# Nanobody variants against a Pseudoalteromonas four-helix bundle

The target is a four-helix bundle protein from Pseudoalteromonas.

Target sequence: MFQLTGYVMRFEDLRVWQRSADLACEIYLHFKQSKEFGLKDQITRSALSISSNIAEGYERITPKDYIRFLSYSKGSCGELRSQIYIALKIGEVDTTKATEWVEETRELSRMISALMKSIDAWE

Starting nanobody, numbered sequentially rather than by an antibody scheme: QLQLVESGGGLVQAGGSLRLSCTASGSAIRMGWFRQGPGKEREFVASIMVANGSPYYVDSVKGRFTISRDNAKNTLYLQMNSLKSEDTAVYYCAALVVDEDGYYNHWGKGTRVTVSS

Co-folded model of the target and the binder:
Amino acid sequence: MFQLTGYVMRFEDLRVWQRSADLACEIYLHFKQSKEFGLKDQITRSALSISSNIAEGYERITPKDYIRFLSYSKGSCGELRSQIYIALKIGEVDTTKATEWVEETRELSRMISALMKSIDAWE
Amino acid sequence: QLQLVESGGGLVQAGGSLRLSCTASGSAIRMGWFRQGPGKEREFVASIMVANGSPYYVDSVKGRFTISRDNAKNTLYLQMNSLKSEDTAVYYCAALVVDEDGYYNHWGKGTRVTVSS
Repeated sequence: MFQLTGYVMRFEDLRVWQRSADLACEIYLHFKQSKEFGLKDQITRSALSISSNIAEGYERITPKDYIRFLSYSKGSCGELRSQIYIALKIGEVDTTKATEWVEETRELSRMISALMKSIDAWE
Repeated sequence: QLQLVESGGGLVQAGGSLRLSCTASGSAIRMGWFRQGPGKEREFVASIMVANGSPYYVDSVKGRFTISRDNAKNTLYLQMNSLKSEDTAVYYCAALVVDEDGYYNHWGKGTRVTVSS
């Protein structure tokens, strides 16, 4: 546990947010020059939604609201993973990068589930 | 490291009142009370958001219990009115702490409340 006296934890301090934001940035940069406009639009939206829903849930007052937004974020992990497989099959991403991204979506999903479990006790 | 110390438990007649206190040695994003009755799982009772004081209650205690916090004393209170025999339990002060790796629940040792009929 790491906490400084008088310092307020923000969603930017959460590793799950930081990693989801990094993944979204990687995906945006990778698809910057892609002419597969439909996939590009969907995959970048899904990636951004992971981090966006973590941030929005963190700002919510009630455990129910926070769990709801974490649930959306977890759903976006699955959606993104599906789209990465499609991107691989059509040659938009190579096997090495696709494997890295798929595993990251799985790890993010596990981290989100752990957060939801801790918060769920408080309803 | 956060430490939670409860007090105020005891024996009270049905319909009576009791006030629980919990002194905290650190900070949390949410604090509250859970209880564990004989042969039952620990259940949520009430909580308060540390930043803004917003309270939340399980339905079975709404209107009877009031959670509050004295920021200056770093002390959490649970005012329990109109007590029923089903409120008999060990009451645990709890805190939800967040760090960069996740959310953590911290528990006090508990204080016993017995409601006699």

Every structure and outcome here reflects how a prediction model sees the interface, and none comes from a lab measurement.

1. The first design puts L96→R into the nanobody's CDR3 loop, and predicted affinity is lower. The leucine rests against the target's W122, whereas with arginine the nanobody cannot be placed reliably. A charged group is probably a poor partner for that tryptophan ring. The starting sequence remains the template, the best design so far and the base for the next mutation.

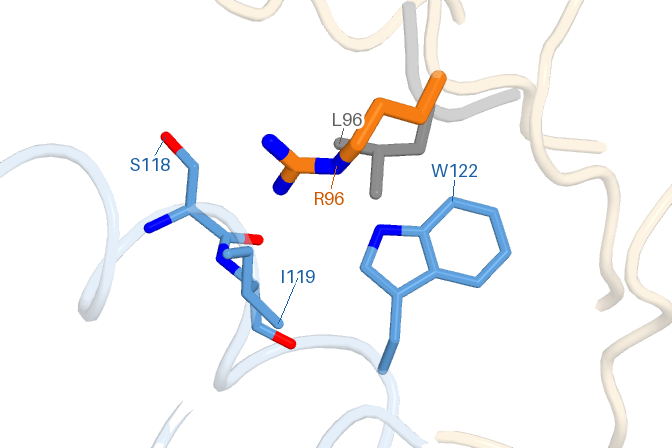
L96→R laid onto the starting pose near target S118, I119 and W122, with the old side chain gray, the new one orange and target residues blue. Dashes in these pictures mark polar contacts in a single prediction; the description keeps to bonds found in a majority of the models.

2. R30→F, at the end of CDR1, has a large positive predicted effect. Arginine hydrogen-bonds to the backbone of target I61 and touches P63 and W122. Phenylalanine gives up the bond, keeps both neighbors and adds Y66 and I119, a mostly nonpolar cluster that plausibly suits a ring better than a charge. The pose also shifts: binder I29 and M49 reach target Y58 as binder Y103 leaves it, M49 meets target Y66, and binder D101 loses its salt bridge to target R15. This design becomes the template.

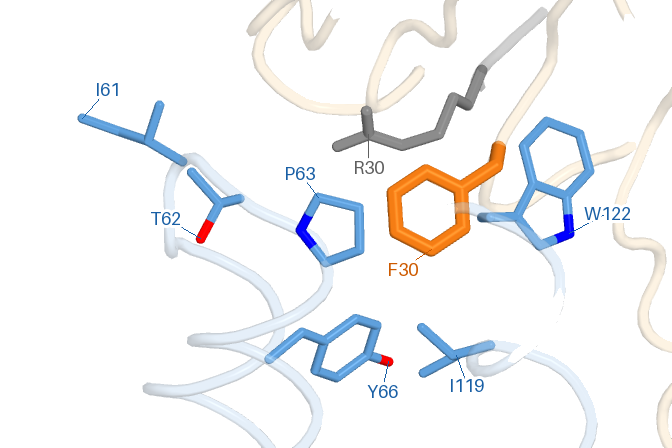
R30→F among target I61, P63, Y66, I119 and W122.

3. With Y103→N in CDR3, predicted affinity drops. Tyrosine lies against A114 and L115 on a target helix. Asparagine still touches L115 and adds hydrogen bonds to target S118 and the A114 backbone, but these apparently do not make up for the ring. Elsewhere, binder M49 loses target Y66, and binder E100 loses its backbone hydrogen bond to target R15.

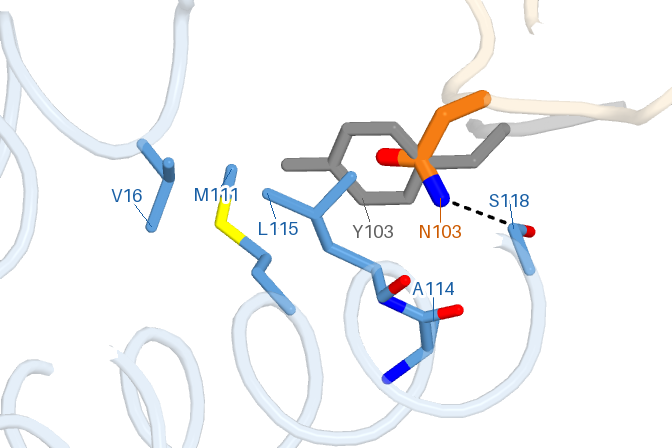
Y103→N beside target A114, L115 and S118.

4. Y103→F leaves predicted affinity about the same. Phenylalanine covers target A114 and L115 just as tyrosine does, suggesting that the hydroxyl is dispensable in this pose. The bond from binder E100 to target R15 disappears at no evident cost. The template keeps Y103.

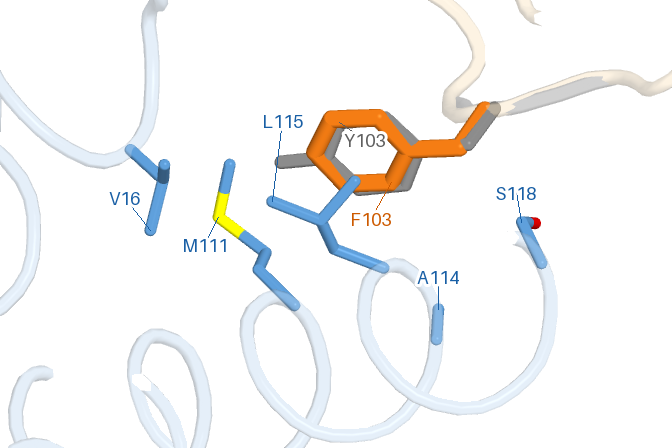
Y103→F beside target M111, A114 and L115.

5. In CDR2, the predicted effect of A51→S is neutral. Both small side chains sit against target Y58, and the added hydroxyl seems neither to help nor to interfere. The mutation is not carried forward.

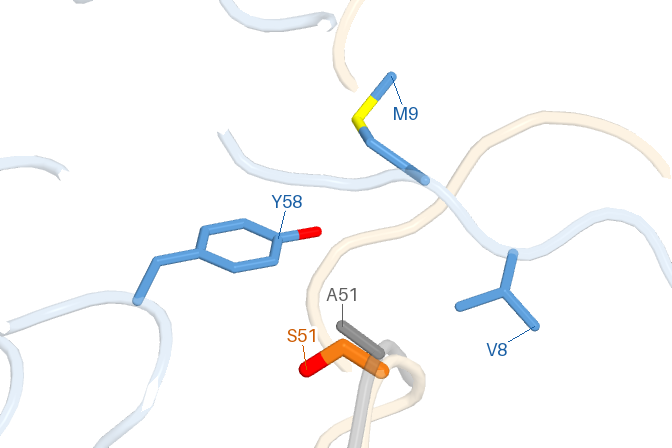
A51→S near target V8, M9 and Y58.

6. The next design carries F30→L, with little change in predicted affinity. Leucine holds on to target I119 and W122 but lets go of P63 and Y66, and binder I29 picks up Y66. Binder M49 and E100 lose their links to target Y58 and R15, respectively. Hydrophobic bulk appears to matter more here than an aromatic ring. F30 stays in the template.

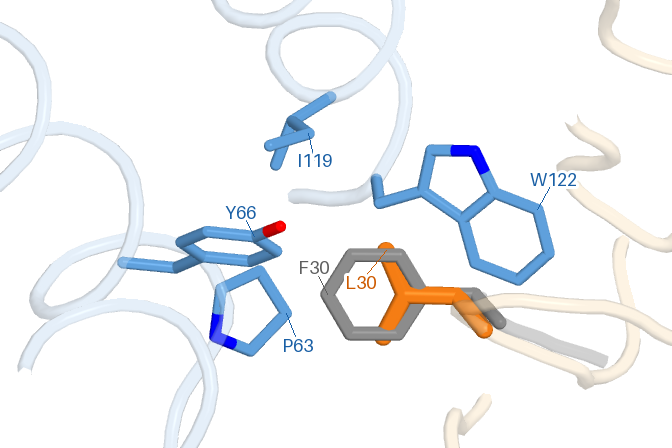
F30→L among target P63, Y66, I119 and W122.

7. For E100→P in CDR3, the predicted effect is negative. The glutamate's backbone hydrogen-bonds to target R15, while proline finds no lasting partner, and binder M49 parts from target Y66. Proline restricts the backbone and may hold the loop in a less suitable shape.

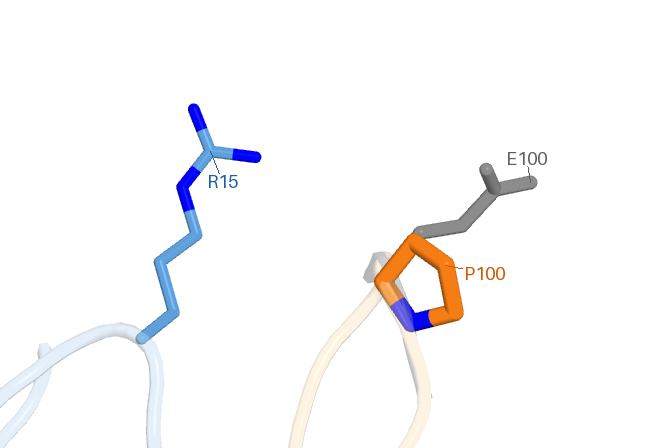
E100→P near target R15.

8. F30→D sends predicted affinity far lower. The phenylalanine nestles among target P63, Y66, I119 and W122, and with aspartate no dependable arrangement of the complex emerges. Burying a short, charged side chain there is probably costly, which fits the poorer showing of arginine and the tolerance for leucine.

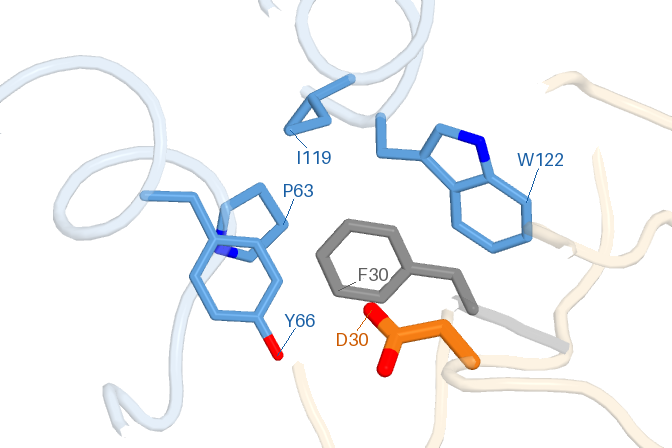
F30→D with target P63, Y66, I119 and W122.

9. Back in CDR2, A51→L lowers predicted affinity. Leucine keeps alanine's contact with target Y58 and even adds V8, so the contacts alone do not explain the result. Since serine is tolerated, the site may simply favor a small residue.

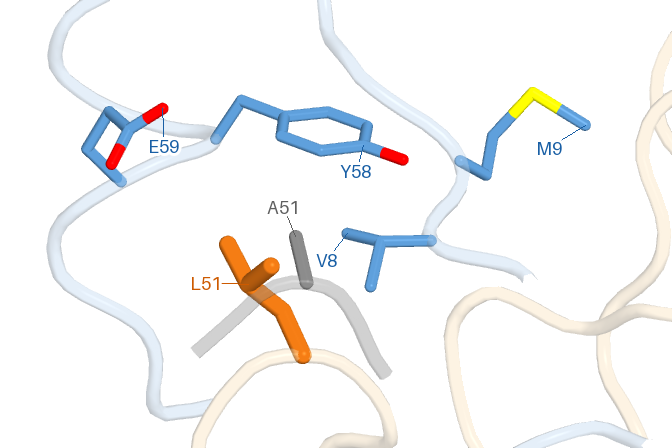
A51→L near target V8, M9, Y58 and E59.

10. Y103→L has a negative predicted effect. Leucine keeps target L115, trades A114 for Y66 and I119, and hydrogen-bonds through its backbone to S118. The nanobody shifts, gaining a salt bridge from its E100 to target R15, but its F30 loses target Y66 and I119. Taken with the asparagine and phenylalanine designs, this suggests that an aromatic ring at 103 helps seat the rest of the interface.

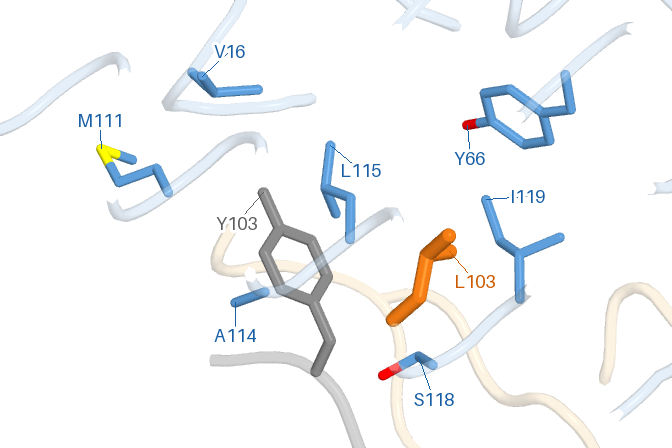
Y103→L among target Y66, A114, L115, S118 and I119.

11. After S47→K, on the strand leading into CDR2, predicted affinity is much lower. Serine touches target W122, and lysine does too, adding a hydrogen bond to its backbone. However, binder F30 loses target Y66 and binder Y56 loses target T62. A long, charged side chain likely crowds the space around the tryptophan and disturbs its neighbors.

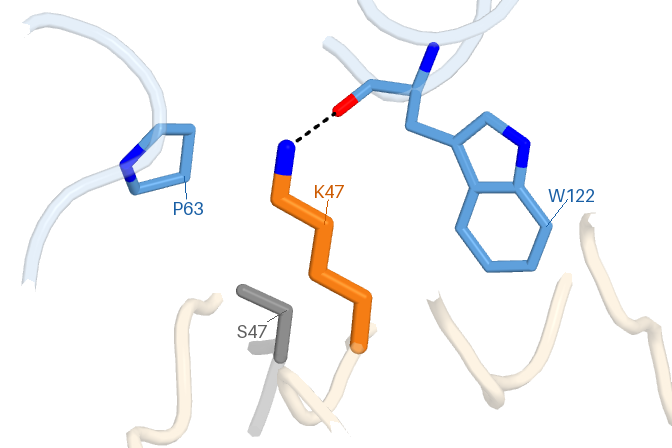
S47→K beside target P63 and W122.

12. L96→N gives a design with lower predicted affinity. In the template, leucine lies against target S118, I119 and W122. Asparagine keeps W122 and hydrogen-bonds to the side chain and backbone of S118, but loses I119, while binder M49 loses target Y66. As with arginine, a polar group seems a poor exchange for nonpolar surface.

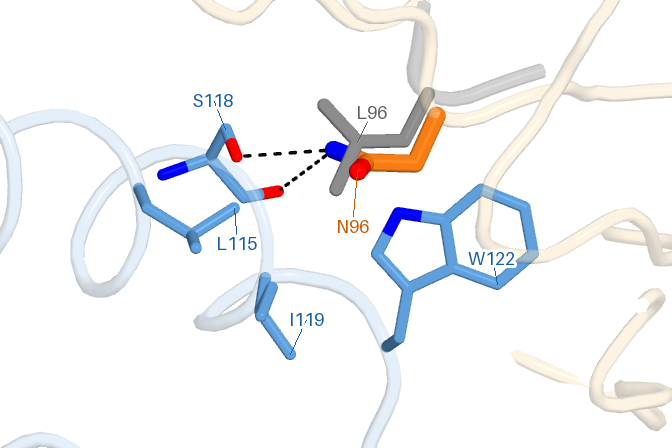
L96→N beside target L115, S118, I119 and W122.

13. The CDR1 mutation I29→E has a strongly negative predicted effect. Isoleucine contacts target L14 and Y58, whereas the glutamate design has no trustworthy placement on the target. The likely cause is a charge brought into a hydrophobic patch.

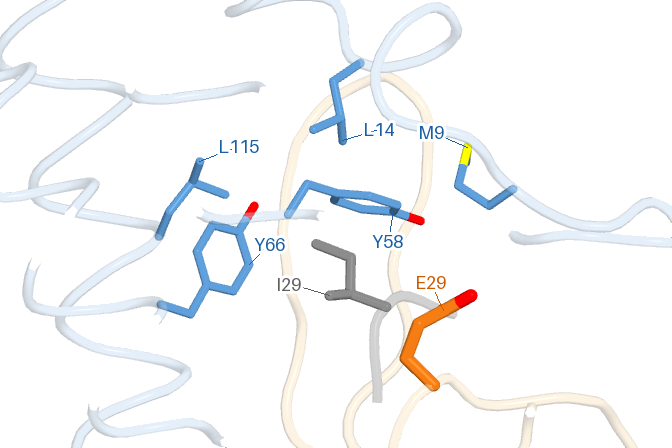
I29→E with target M9, L14, Y58, Y66 and L115.

14. With V98→W in CDR3, predicted affinity falls. Valine touches target M9 and L14, and tryptophan keeps M9 but swaps L14 for D13. New contacts form between binder R69 and N74 and target Y7, yet binder M49 and Y103 lose target Y66 and A114, respectively. The bulky ring may nudge the interface away from a better fit.

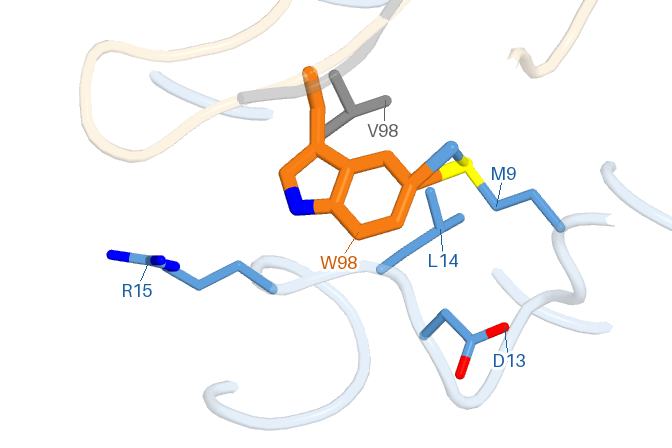
V98→W near target M9, D13, L14 and R15.

15. S54→R changes CDR2, and the predicted effect is negative. Both serine and arginine lean on target I61, so the contacts offer no clear explanation. Arginine may be adding size and charge without finding a partner for either.

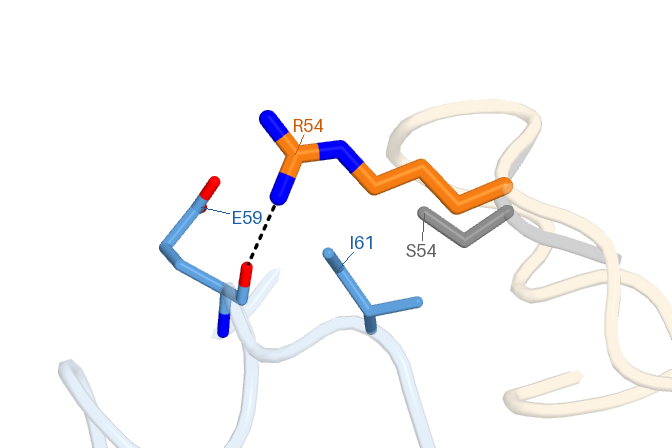
S54→R near target E59 and I61.

16. E100→G raises predicted affinity. Glycine only grazes target R15, giving up the glutamate's backbone hydrogen bond, but neighboring binder D101 now forms a salt bridge with R15 and settles against target M111. Glycine's flexibility may let the loop position that aspartate, which would also fit the opposite result with rigid proline. This design is the new template.

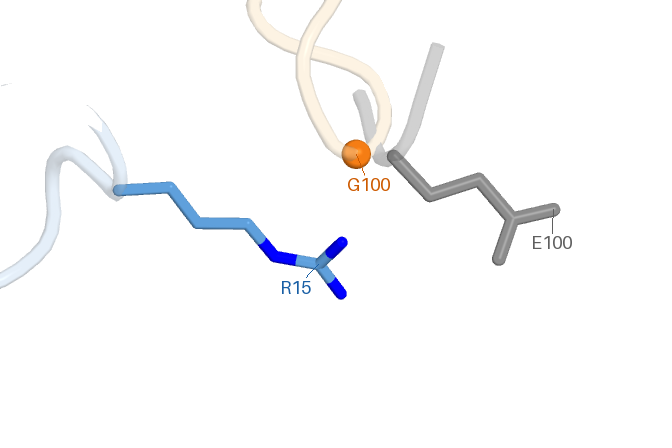
E100→G near target R15.

17. In CDR1, A28→L has a positive predicted effect. Alanine just brushes target M9, and leucine makes only glancing contact with M9 and Y58. Elsewhere, binder V98 gains contact with target L14 while binder L96 loses target I119. These small changes do not clearly account for the gain, which may be indirect. L28 joins F30 and G100 in the template.

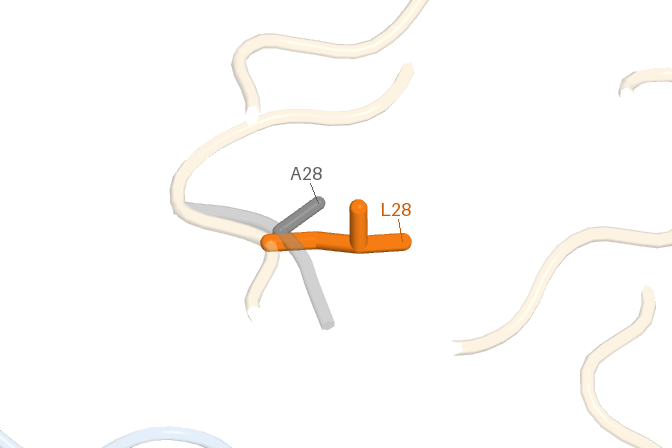
A28→L, with no target residue close enough to be drawn.

18. A51→S, tried on this template, leaves predicted affinity essentially unchanged. Serine again matches alanine's contact with target Y58, and A51 is retained.

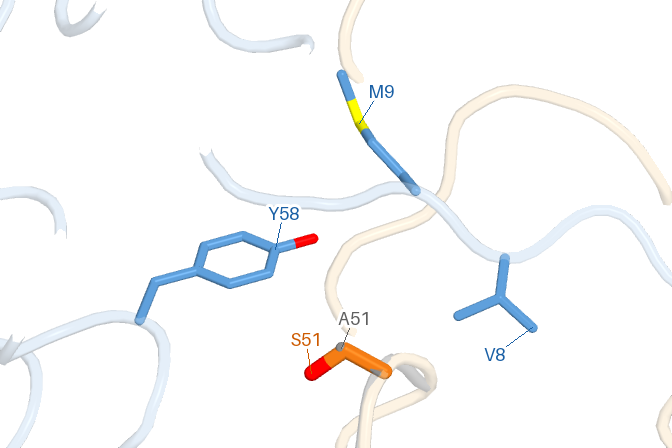
A51→S beside target V8, M9 and Y58.

19. A94→F, at the base of CDR3, results in lower predicted affinity. Either side chain touches target W122. Binder L96 regains target I119, but binder F34, F44 and M49 lose target A121, E123 and Y66, respectively. The extra ring probably overfills the pocket that receives the tryptophan.

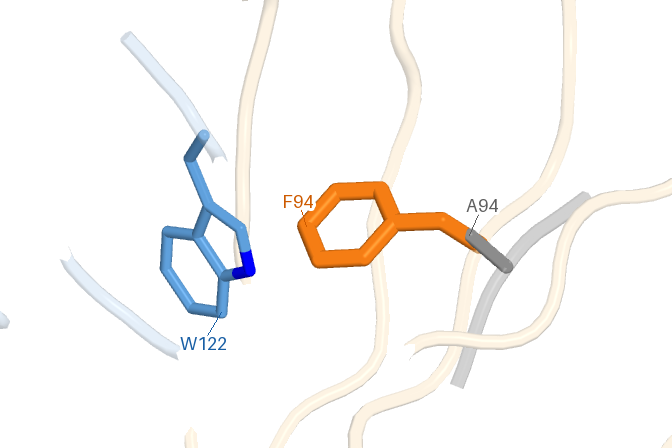
A94→F beside target W122.

The best overall is design 17, which combines A28→L, R30→F and E100→G. Its predicted affinity is far higher than that of the starting nanobody, and its interface is modelled with confidence.

Final sequence: QLQLVESGGGLVQAGGSLRLSCTASGSLIFMGWFRQGPGKEREFVASIMVANGSPYYVDSVKGRFTISRDNAKNTLYLQMNSLKSEDTAVYYCAALVVDGDGYYNHWGKGTRVTVSS

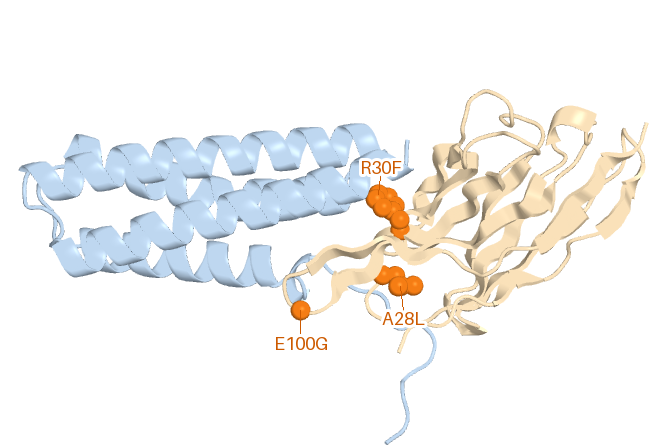
The final complex, with the target pale blue, the binder pale orange and the mutated residues L28, F30 and G100 as orange spheres.

For this target, the predictions favor a binder that wraps the target's W122 in a largely hydrophobic pocket. Binder F30, F34, F44, S47, A94 and L96 line it, and binder N105 adds hydrogen bonds to target W122 and the S118 backbone. Position 30 does best with phenylalanine or leucine and 96 with leucine, while 47 and 94 appear to need small side chains. The roles of F34, F44 and N105 rest on modelled contacts alone, since none is mutated.

Beyond the pocket, the predictions favor isoleucine at binder position 29 and a small residue at 51, both against target Y58, and an aromatic ring at 103 against target A114 and L115. On the binder they also prefer leucine to alanine at 28, valine to tryptophan at 98, and glycine at 100, beside a D101 that forms salt bridges with target R15 and R19.

They disfavor charge at binder positions 29, 30 and 96, long basic side chains at 47 and 54, extra bulk at 51 and 94, and proline at 100. Trading nonpolar packing for new hydrogen bonds, as asparagine does at 96 and 103, also lowers predicted affinity.